# Editing a nanobody against a YgjP-like protein

A tryptophan, with its broad two-ring side chain, sits on a helix of the target, a YgjP-like metallopeptidase domain-containing protein from Hyphomicrobiales. The site around it includes other helical residues, a strand and a loop.

Target sequence: MATIKQFRQSPTAPGFIDIAHDGVTYRVAVTRSSRARRITLRIRAGTSDPILTVPSRGNLAVAADFAARHAGWLATRLARLPAQIPFRAGKTVPIRGIDHHIIETGALRGLVRAKRVGEVRILEVPGSPEHVARRVTDFLKREARRDLEAAVERHVAAAKVAARRISIKDTKSRWGSCSANGTLSFSWRLILAPPFVLDYLAAHEVAHLRELNHSHRFWRLTHLLCRRTDDAEAWMKRYGVQLHRYG

The binder is a nanobody (VHH) of 124 residues.

Starting sequence: EVQLVESGGGVVQPGRSLRLSCAASGFTFSDYLMHWVRQAPGKGLEWIGNIYDDGTTDYNPSLKSLVTISRDDSTNTLYLQMNSLRAEDTAIYYCARQDEGIEGSGIDPDLASWGKGTLVTVSS

Predicted structure:
């Protein structure tokens, strides 16, 4: 039987369990769902996070035992996945499709800055080492907002529609969405992709302000707004999952 | 495209045994949790059991002594062995692939890919 650690639950974070296989410990997020009728163990697409879903009134000890019995399944699947790429000094991050080397400045204060030094792109990060990941993420969110706001502004003008507001999120299930009230939401990870991909996603969600469904009219509008729609879709199909590796 | 084709059904006398096959194609069969499910006339779906990628099985407790599920990953084939058949075992028998992850005792029909089924009639 695998070793089971204490569950922890908080208002802002899901609980988790630790299960062991062949001397390696795997942390599995535990989620309760009113829709779930049975215990499931899966690996979330995009993020590669292991998830144990438990019915709302399900027995957590039974669920932990199920996960432990199937730790081998989990280990095998995780070993086949691409490695995660943390935001850390010495690592790289693509910004607008161009790799930047993350470098600590050694200063306590200051701004995260992208620079070119010769042929090399760097991302300078002030503050203590344990804050590097957060500071890089905050910088990328700001850059994503800037680029998405500019792209949406162009596309709404061309489509003669209006967006209510733009929301930048870290959604795992989709790159963008358009709500009924006209809020356009985007993953900040779009800033990691080449600019033509970000532009396409902006056009895609702007087209939803006029056409809710992916109808012929929706795609016609999307293609009119974004000439590289097909290229961007191909890029996302081939490389989109890699964007979830960063963070 | 996922394809699941059941075979081996037909008319069988009570007390006899029957082995059903499910030929799988369009996916890496050895990676998936597979299920057998049946539907008797006028009844809902009844989960028979499953078989994990490592060959372990779970069964519906009411059927456990009567059935055996196996898989042959080299031929992409799922099997259901049924023994001591009774008239109440008359049903359409489906194989199904768990589309994501693994699931404990049972199946969510909306999260599985289904074969077309094979009819088993237990009758004198």
């Amino acid at each position: 039987m695998a070793t089971i650690k204490q569950f922890r639950q908080s208002p802002t974070a899901p609980g988790f369990i630790d299960i062991a296989h062949d001397g390696v410990t795997y942390r599995v997020a535990v989620t309760r769902s009113s829709r779930a009728r049975r215990i499931t163990l899966r690996i979330r697409a995009g993020t590669s996070d292991p998830i144990l879903t438990v019915p709302s009134r399900g027995n957590l000890a039974v669920a932990a035992d199920f996960a432990a019995r199937h730790a081998g399944w989990l280990a095998t699947r995780l070993a086949r996945l691409p490695a995660q790429i943390p935001f850390r000094a010495g690592k790289t991050v693509p910004i607008r499709g161009i790799d930047h080397h993350i470098i600590e400045t050694g200063a306590l204060r200051g701004l995260v800055r992208a620079k070119r030094v010769g042929e090399v792109r760097i991302l300078e990060v002030p503050g203590s080492p344990e804050h590097v990941a957060r500071r890089v993420t905050d910088f990328l969110k700001r850059e994503a907002r800037r680029d998405l706001e500019a792209a949406v502004e162009r596309h709404v003008a061309a489509a003669k529609v209006a967006a209510r507001r733009i929301s930048i999120k870290d959604t795992k299930s989709r790159w963008g969405s358009c709500s009924a009230n006209g809020t356009l939401s985007f993953s900040w990870r779009l800033i990691l992709a080449p600019p033509f991909v970000l532009d396409y996603l902006a056009a895609h969600e702007v087209a939803h302000l006029r056409e809710l469904n992916h109808s012929h009219r929706f795609w016609r509008l999307t293609h009119l707004l974004c000439r590289r729609t097909d290229d961007a879709e191909a890029w996302m199909k081939r490389y989109g999952v890699q964007l979830h590796r960063y963070g | 495209e996922v394809q699941l084709v059941e075979s081996g059904g037909g008319v069988v006398q009570p007390g006899r045994s029957l082995r059903l096959s499910c030929a799988a194609s369009g996916f890496t069969f050895s990676d998936y949790l597979m299920h057998w499910v049946r539907q008797a006339p006028g009844k809902g779906l009844e989960w028979i059991g499953n078989i994990y990628d490592d060959g372990t099985t779970d069964y519906n407790p009411s059927l456990k002594s009567l059935v055996t599920i196996s898989r042959d990953d080299s031929t992409n084939t799922l099997y259901l062995q049924m023994n001591s058949l009774r008239a109440e075992d008359t049903a359409i028998y489906y194989c199904a692939r768990q589309d994501e992850g693994i699931e404990g005792s049972g199946i969510d029909p909306d999260l599985a890919s289904w074969g077309k089924g094979t009819l088993v009639t237990v009758s004198s």

All structures here come from a model, and the effects on binding are predicted from those structures, not measured. Numbering is sequential along each chain and follows no antibody scheme. Each variant is compared with the template, meaning the best design so far. The first template is the starting design, which cannot be placed reliably on the target.

## Variant 1

Problem: Is I102Q, in the binder's CDR3 loop, predicted to hold the target more firmly than the template does?

Solution: No, predicted binding is weaker. A branched hydrocarbon gives way to a polar amide, but neither design has a dependable placement, so contacts cannot explain the difference. The template stays.

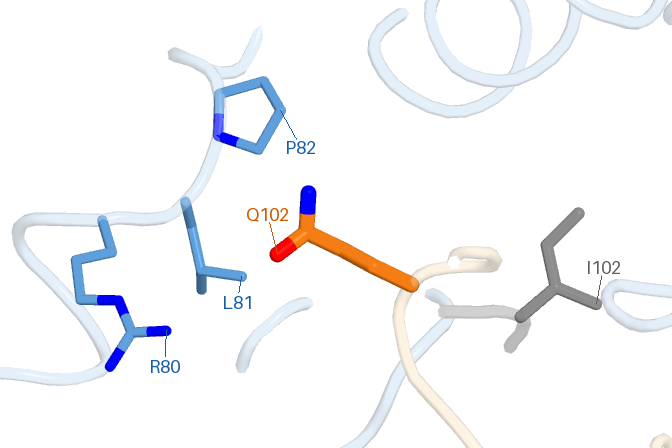
I102Q is shown near target R80, L81 and P82, with the old binder laid onto the new pose, the old side chain gray, the new one orange and target residues blue. These views use one predicted model apiece and draw its polar contacts as dashes; a bond that most other predictions lack is treated as absent in the text.

## Variant 2

Problem: Does G106N, in CDR3, hurt predicted binding?

Solution: Yes, predicted binding suffers. Asparagine adds bulk and restricts the backbone more than glycine does, which may matter, but the binder's position is uncertain before and after. G106 is retained.

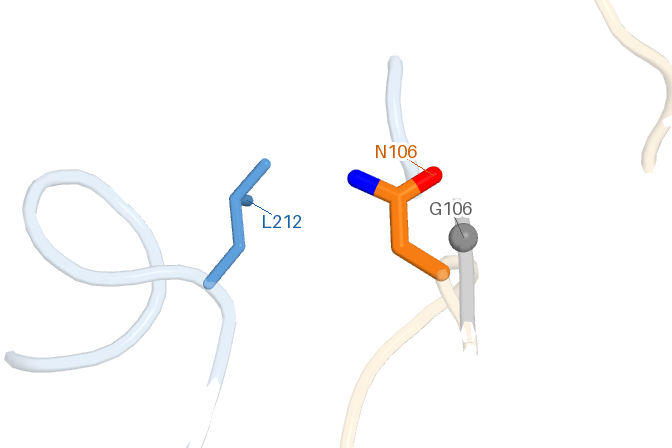
G106N is shown near target L212, with the old binder laid onto the new pose.

## Variant 3

Problem: Can I102L be regarded as beneficial for modelled engagement of the target?

Solution: Yes, it is predicted to be beneficial. The binder now takes a well-defined position. Its L102 forms a backbone-to-backbone hydrogen bond with target strand residue L41 and nestles against target L41, F66, H70 and W73.

Leucine branches one carbon farther from the backbone than isoleucine, which may let it fit this largely aromatic patch while the main chain meets the strand. I102L joins the template.

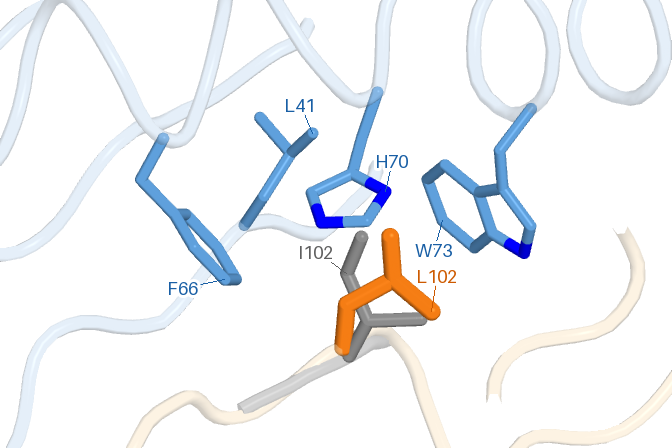
I102L is shown with target L41, F66, H70 and W73.

## Variant 4

Problem: Is Y32L/G101L, spanning CDR1 and CDR3, expected to leave the target more firmly bound?

Solution: No, the expected hold is far weaker. In the template, binder Y32 grazes target R77, and binder G101 lightly touches target L41, R42 and W73. With both leucines, no reliable placement remains. This variant alone cannot separate losing the ring from enlarging the glycine, and neither edit is kept.

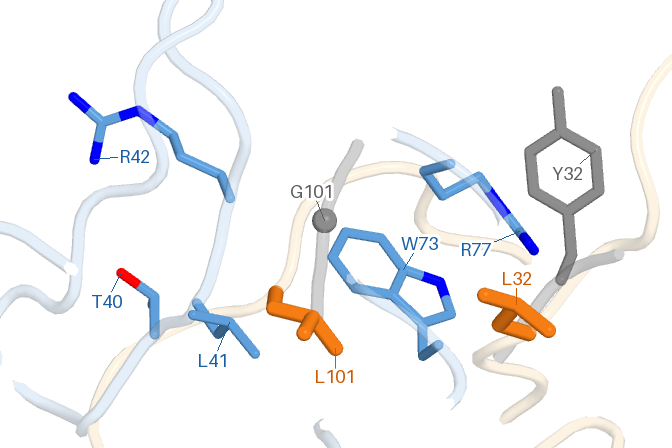
Y32L/G101L is laid onto the template's pose beside target T40, L41, R42, W73 and R77.

## Variant 5

Problem: Would ordering Y52Q, an edit in CDR2, come at a cost in predicted binding?

Solution: Yes, the predicted cost is large. Binder Y52 rests against target F66 and H70, whereas the glutamine variant has no clear docking position. A flexible amide probably cannot replace a flat ring against these two target rings. Y52 stays.

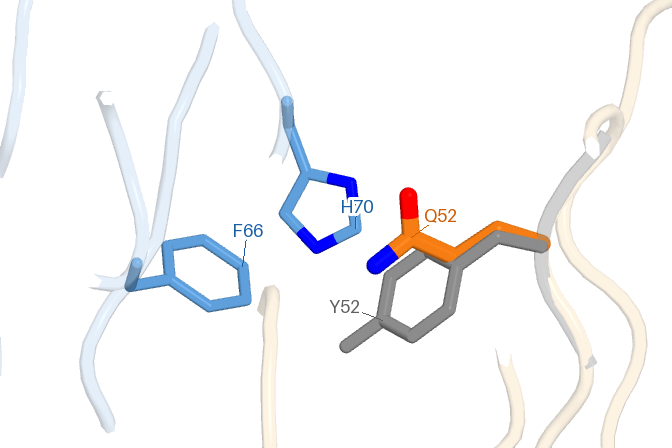
Y52Q is laid onto the template's pose beside target F66 and H70.

## Variant 6

Problem: Does the CDR3 pair G104L/G106M count as beneficial for computed engagement?

Solution: No, it is computed to be highly detrimental. Binder G104 shares a backbone hydrogen bond with target I39, and binder G106 just brushes target R38. Once both carry hydrophobic side chains, the complex becomes uncertain. Either edit or their combination could be responsible, and the template is unchanged.

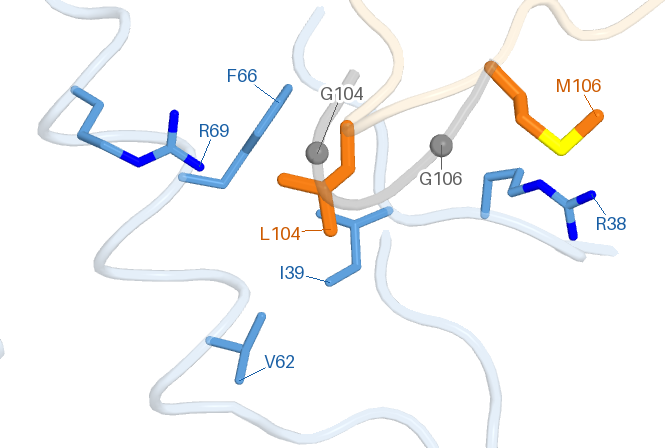
G104L/G106M is shown with target R38, I39, V62, F66 and R69.

## Variant 7

Problem: Does I107E, in CDR3, give a firmer modelled hold than the template has?

Solution: No, the modelled hold is much weaker. The backbone of binder I107 hydrogen-bonds to target R38. Glutamate might seem a natural partner for that arginine, yet the variant cannot be placed with confidence. Isoleucine may help shape the loop that presents the backbone, and it stays.

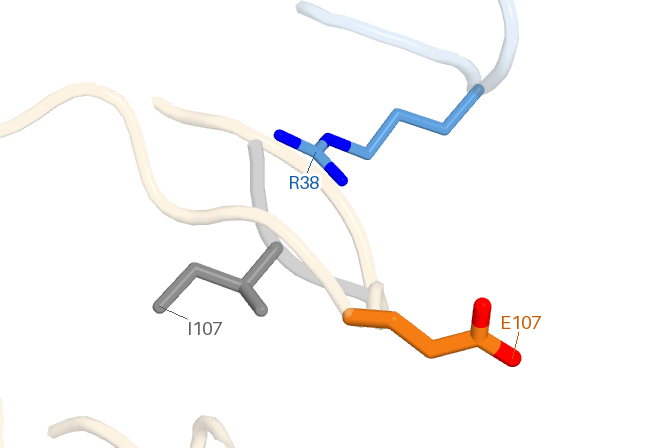
I107E is shown with target R38.

## Variant 8

Problem: Does G101L on its own harm predicted binding?

Solution: Yes, predicted binding suffers greatly. The glancing contacts of binder G101 with target L41, R42 and W73 give way to an unresolved interface. There may be little room here, or the loop may need glycine's flexibility. This edit could account for the loss in variant 4, leaving the effect of Y32L unknown. G101 is kept.

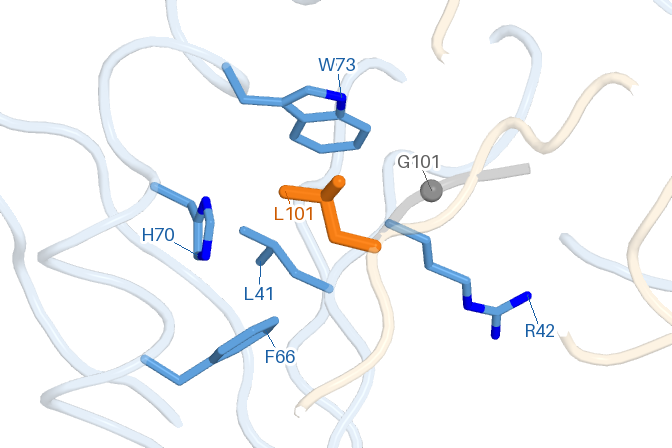
G101L is shown with target L41, R42, F66, H70 and W73.

## Variant 9

Problem: Can L102R/G106A be considered helpful for predicted engagement?

Solution: No, it is predicted to be very harmful. Binder L102 sits against target L41, F66, H70 and W73, while binder G106 only skims target R38. The variant has no trustworthy placement. Putting a charge into a mostly nonpolar patch is a plausible cause, though G106A may contribute. Both edits are dropped.

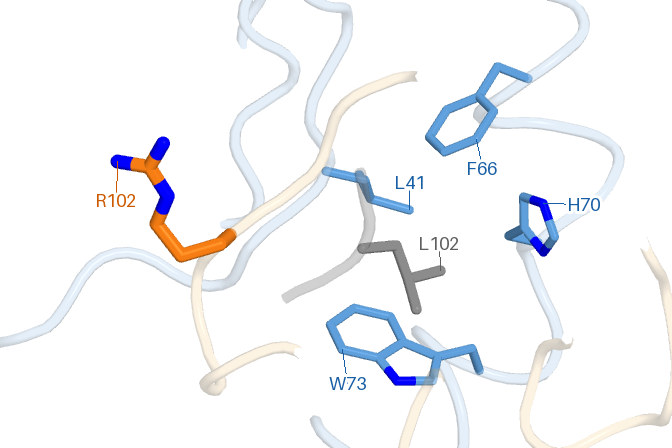
L102R is laid onto the template's pose beside target L41, F66, H70 and W73.

## Variant 10

Problem: With I107D, is the target predicted to be held more tightly?

Solution: No, the predicted hold is far looser. The template's backbone bond from I107 to target R38 again gives way to an uncertain complex. Both acidic residues fare poorly, suggesting that added charge or lost hydrophobic bulk matters more than side-chain length. I107 remains.

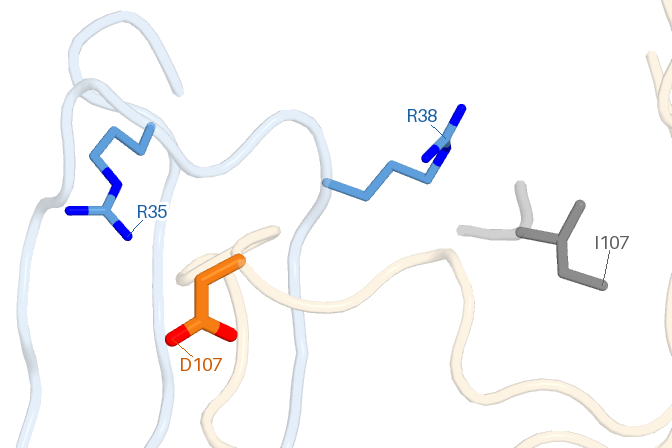
I107D is laid onto the template's pose beside target R35 and R38.

## Variant 11

Problem: Does T56H/E103V, spanning CDR2 and CDR3, hurt computed binding?

Solution: No, it is computed to help. Binder T56 grazes target H70, whereas H56 makes no lasting contact. Binder E103 lies against target R38 and T40 and forms a salt bridge with R38, while V103 keeps only the packing against R38. The backbone hydrogen bond to that arginine shifts from binder I107 to S105.

Valine favors an extended backbone, which may suit a segment running beside the target strand well enough to offset the lost salt bridge. Neither edit is isolated, however, and both enter the template.

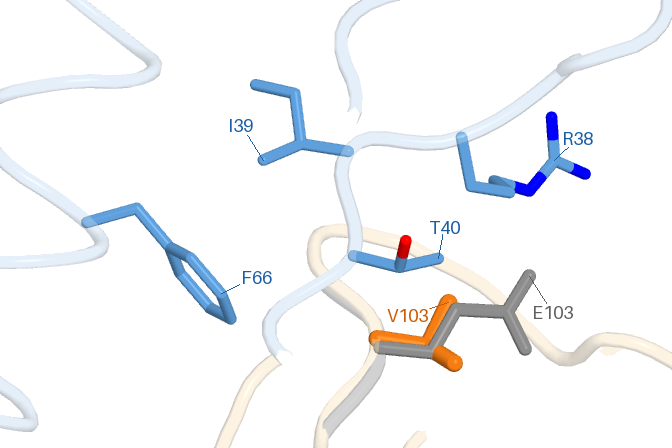
E103V is shown with target R38, I39, T40 and F66.

## Variant 12

Problem: Is L102I beneficial for modelled engagement in this new template?

Solution: No, the model finds it strongly detrimental. Binder L102 bonds to the backbone of target L41 and presses against target F66, H70 and W73. With isoleucine restored, the docking is again uncertain. As the two residues are isomers, shape probably decides the matter. L102 stays.

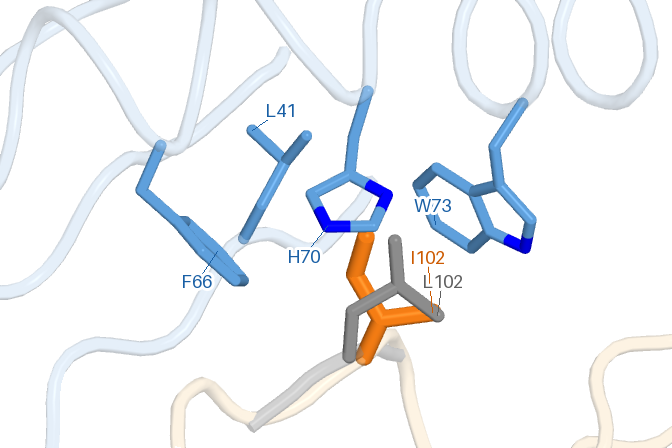
L102I is shown with target L41, F66, H70 and W73.

## Variant 13

Problem: Is S105Y/G106Y, in CDR3, expected to grip the target more firmly?

Solution: No, the expected grip is much weaker. Binder S105 hydrogen-bonds through its backbone to target R38, which binder G106 touches lightly. With two tyrosines, no dependable arrangement emerges. The rings may crowd or reshape the loop, but their separate effects are unknown. Neither is carried forward.

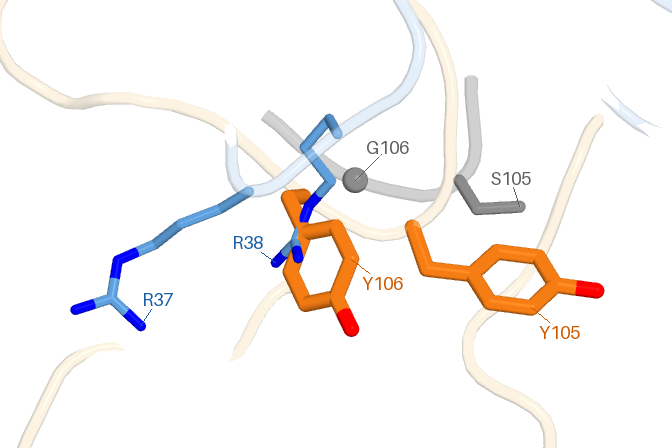
S105Y/G106Y is laid onto the template's pose beside target R37 and R38.

## Variant 14

Problem: If V103F goes on the order sheet, should binding be expected to suffer?

Solution: Yes, predicted binding falls sharply. Binder V103 leans on target R38, while the phenylalanine variant has no settled position. Hydrophobicity alone seems insufficient here: the ring may be too large, or valine's backbone preference may be missed. V103 is retained.

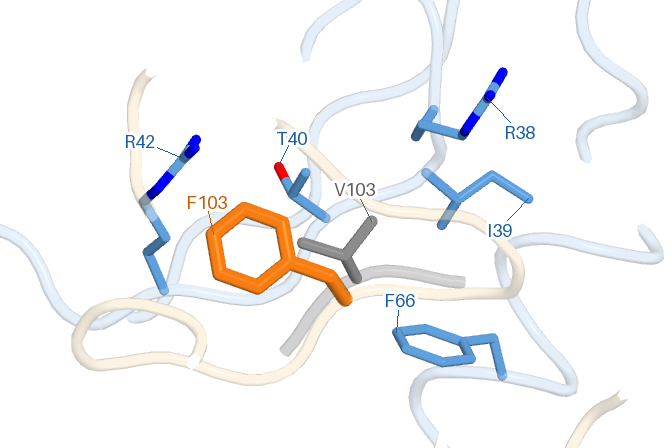
V103F is laid onto the template's pose beside target R38, I39, T40, R42 and F66.

## Variant 15

Problem: Can L102V/G106Y be regarded as a gain for predicted engagement?

Solution: No, a large loss is predicted. Binder L102 meets target L41, F66, H70 and W73, and binder G106 brushes target R38, but the variant's contacts cannot be assigned reliably. Valine is shorter than leucine and branches early like isoleucine, so it may fit poorly, although the tyrosine could also be responsible. The template stands.

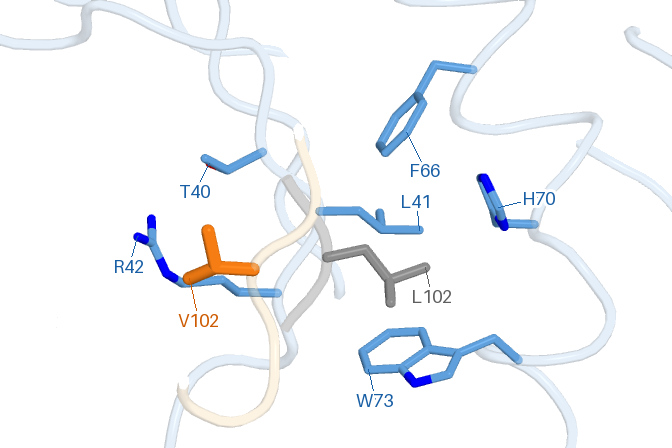
L102V is laid onto the template's pose beside target T40, L41, R42, F66, H70 and W73.

## Variant 16

Problem: Does G104L alone leave the target more firmly bound in the model?

Solution: Yes, modelled binding is far firmer. Binder L104 keeps the glycine's backbone hydrogen bond with target I39 and adds packing against target I39 and F66. Elsewhere, binder D53 now rests against target W73. Leucine probably covers nonpolar surface that glycine leaves open, and the edit is kept.

This casts suspicion on G106M in variant 6, although that template also lacks T56H/E103V, so the comparison is imperfect.

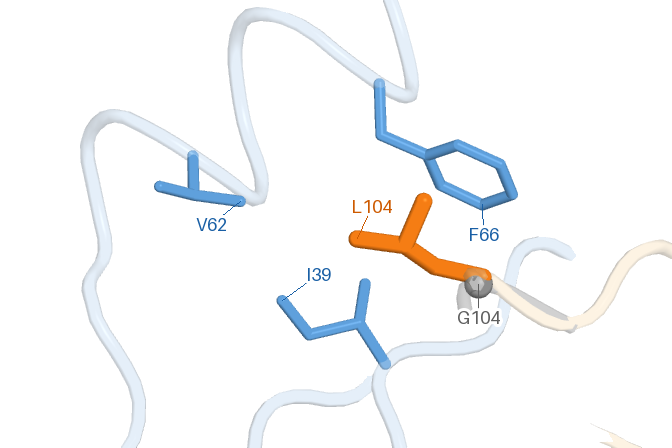
G104L is shown with target I39, V62 and F66.

## The resulting design

The best design is variant 16, which carries T56H/I102L/E103V/G104L. It is predicted to bind far better than the start, and its interface is modelled with confidence.

Final sequence: EVQLVESGGGVVQPGRSLRLSCAASGFTFSDYLMHWVRQAPGKGLEWIGNIYDDGHTDYNPSLKSLVTISRDDSTNTLYLQMNSLRAEDTAIYYCARQDEGLVLSGIDPDLASWGKGTLVTVSS

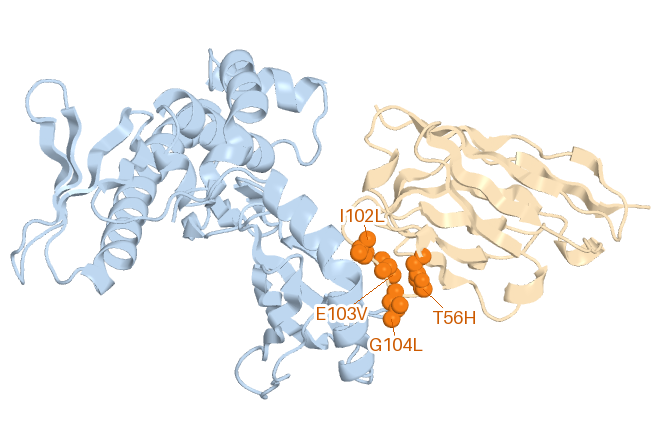
The whole final complex is shown with the target pale blue, the binder pale orange and the side chains that differ from the start as orange spheres.

## What this target wants from a binder

The predictions favor a CDR3 segment that combines backbone pairing with hydrophobic packing. Binder L102 and L104 hydrogen-bond to the backbones of target L41 and I39, respectively. Leucine is the preferred side chain among those tried at both positions, meeting target L41, F66, H70 and W73 from 102, and target I39 and F66 from 104. Between them, a compact valine lies against target R38 and T40, though its advantage over glutamate is seen only alongside T56H.

The other loops add support. Binder Y52 supplies an aromatic ring against target F66 and H70, and binder D53 contacts target W73. In CDR1, Y32 rests on target R77, while binder D31 makes a backbone hydrogen bond to that arginine and a salt bridge with target R80.

The predictions disfavor isoleucine or glutamine at binder position 102, phenylalanine at 103, leucine at 101, glutamine at 52 and acidic residues at 107, despite the nearby target arginine. Arginine or valine at 102 and tyrosine at 105 are also suspect, but appear only in pairs of edits. Every variant that replaces binder G106 ranks lower, usually with a second edit present, so glycine is the cautious choice there.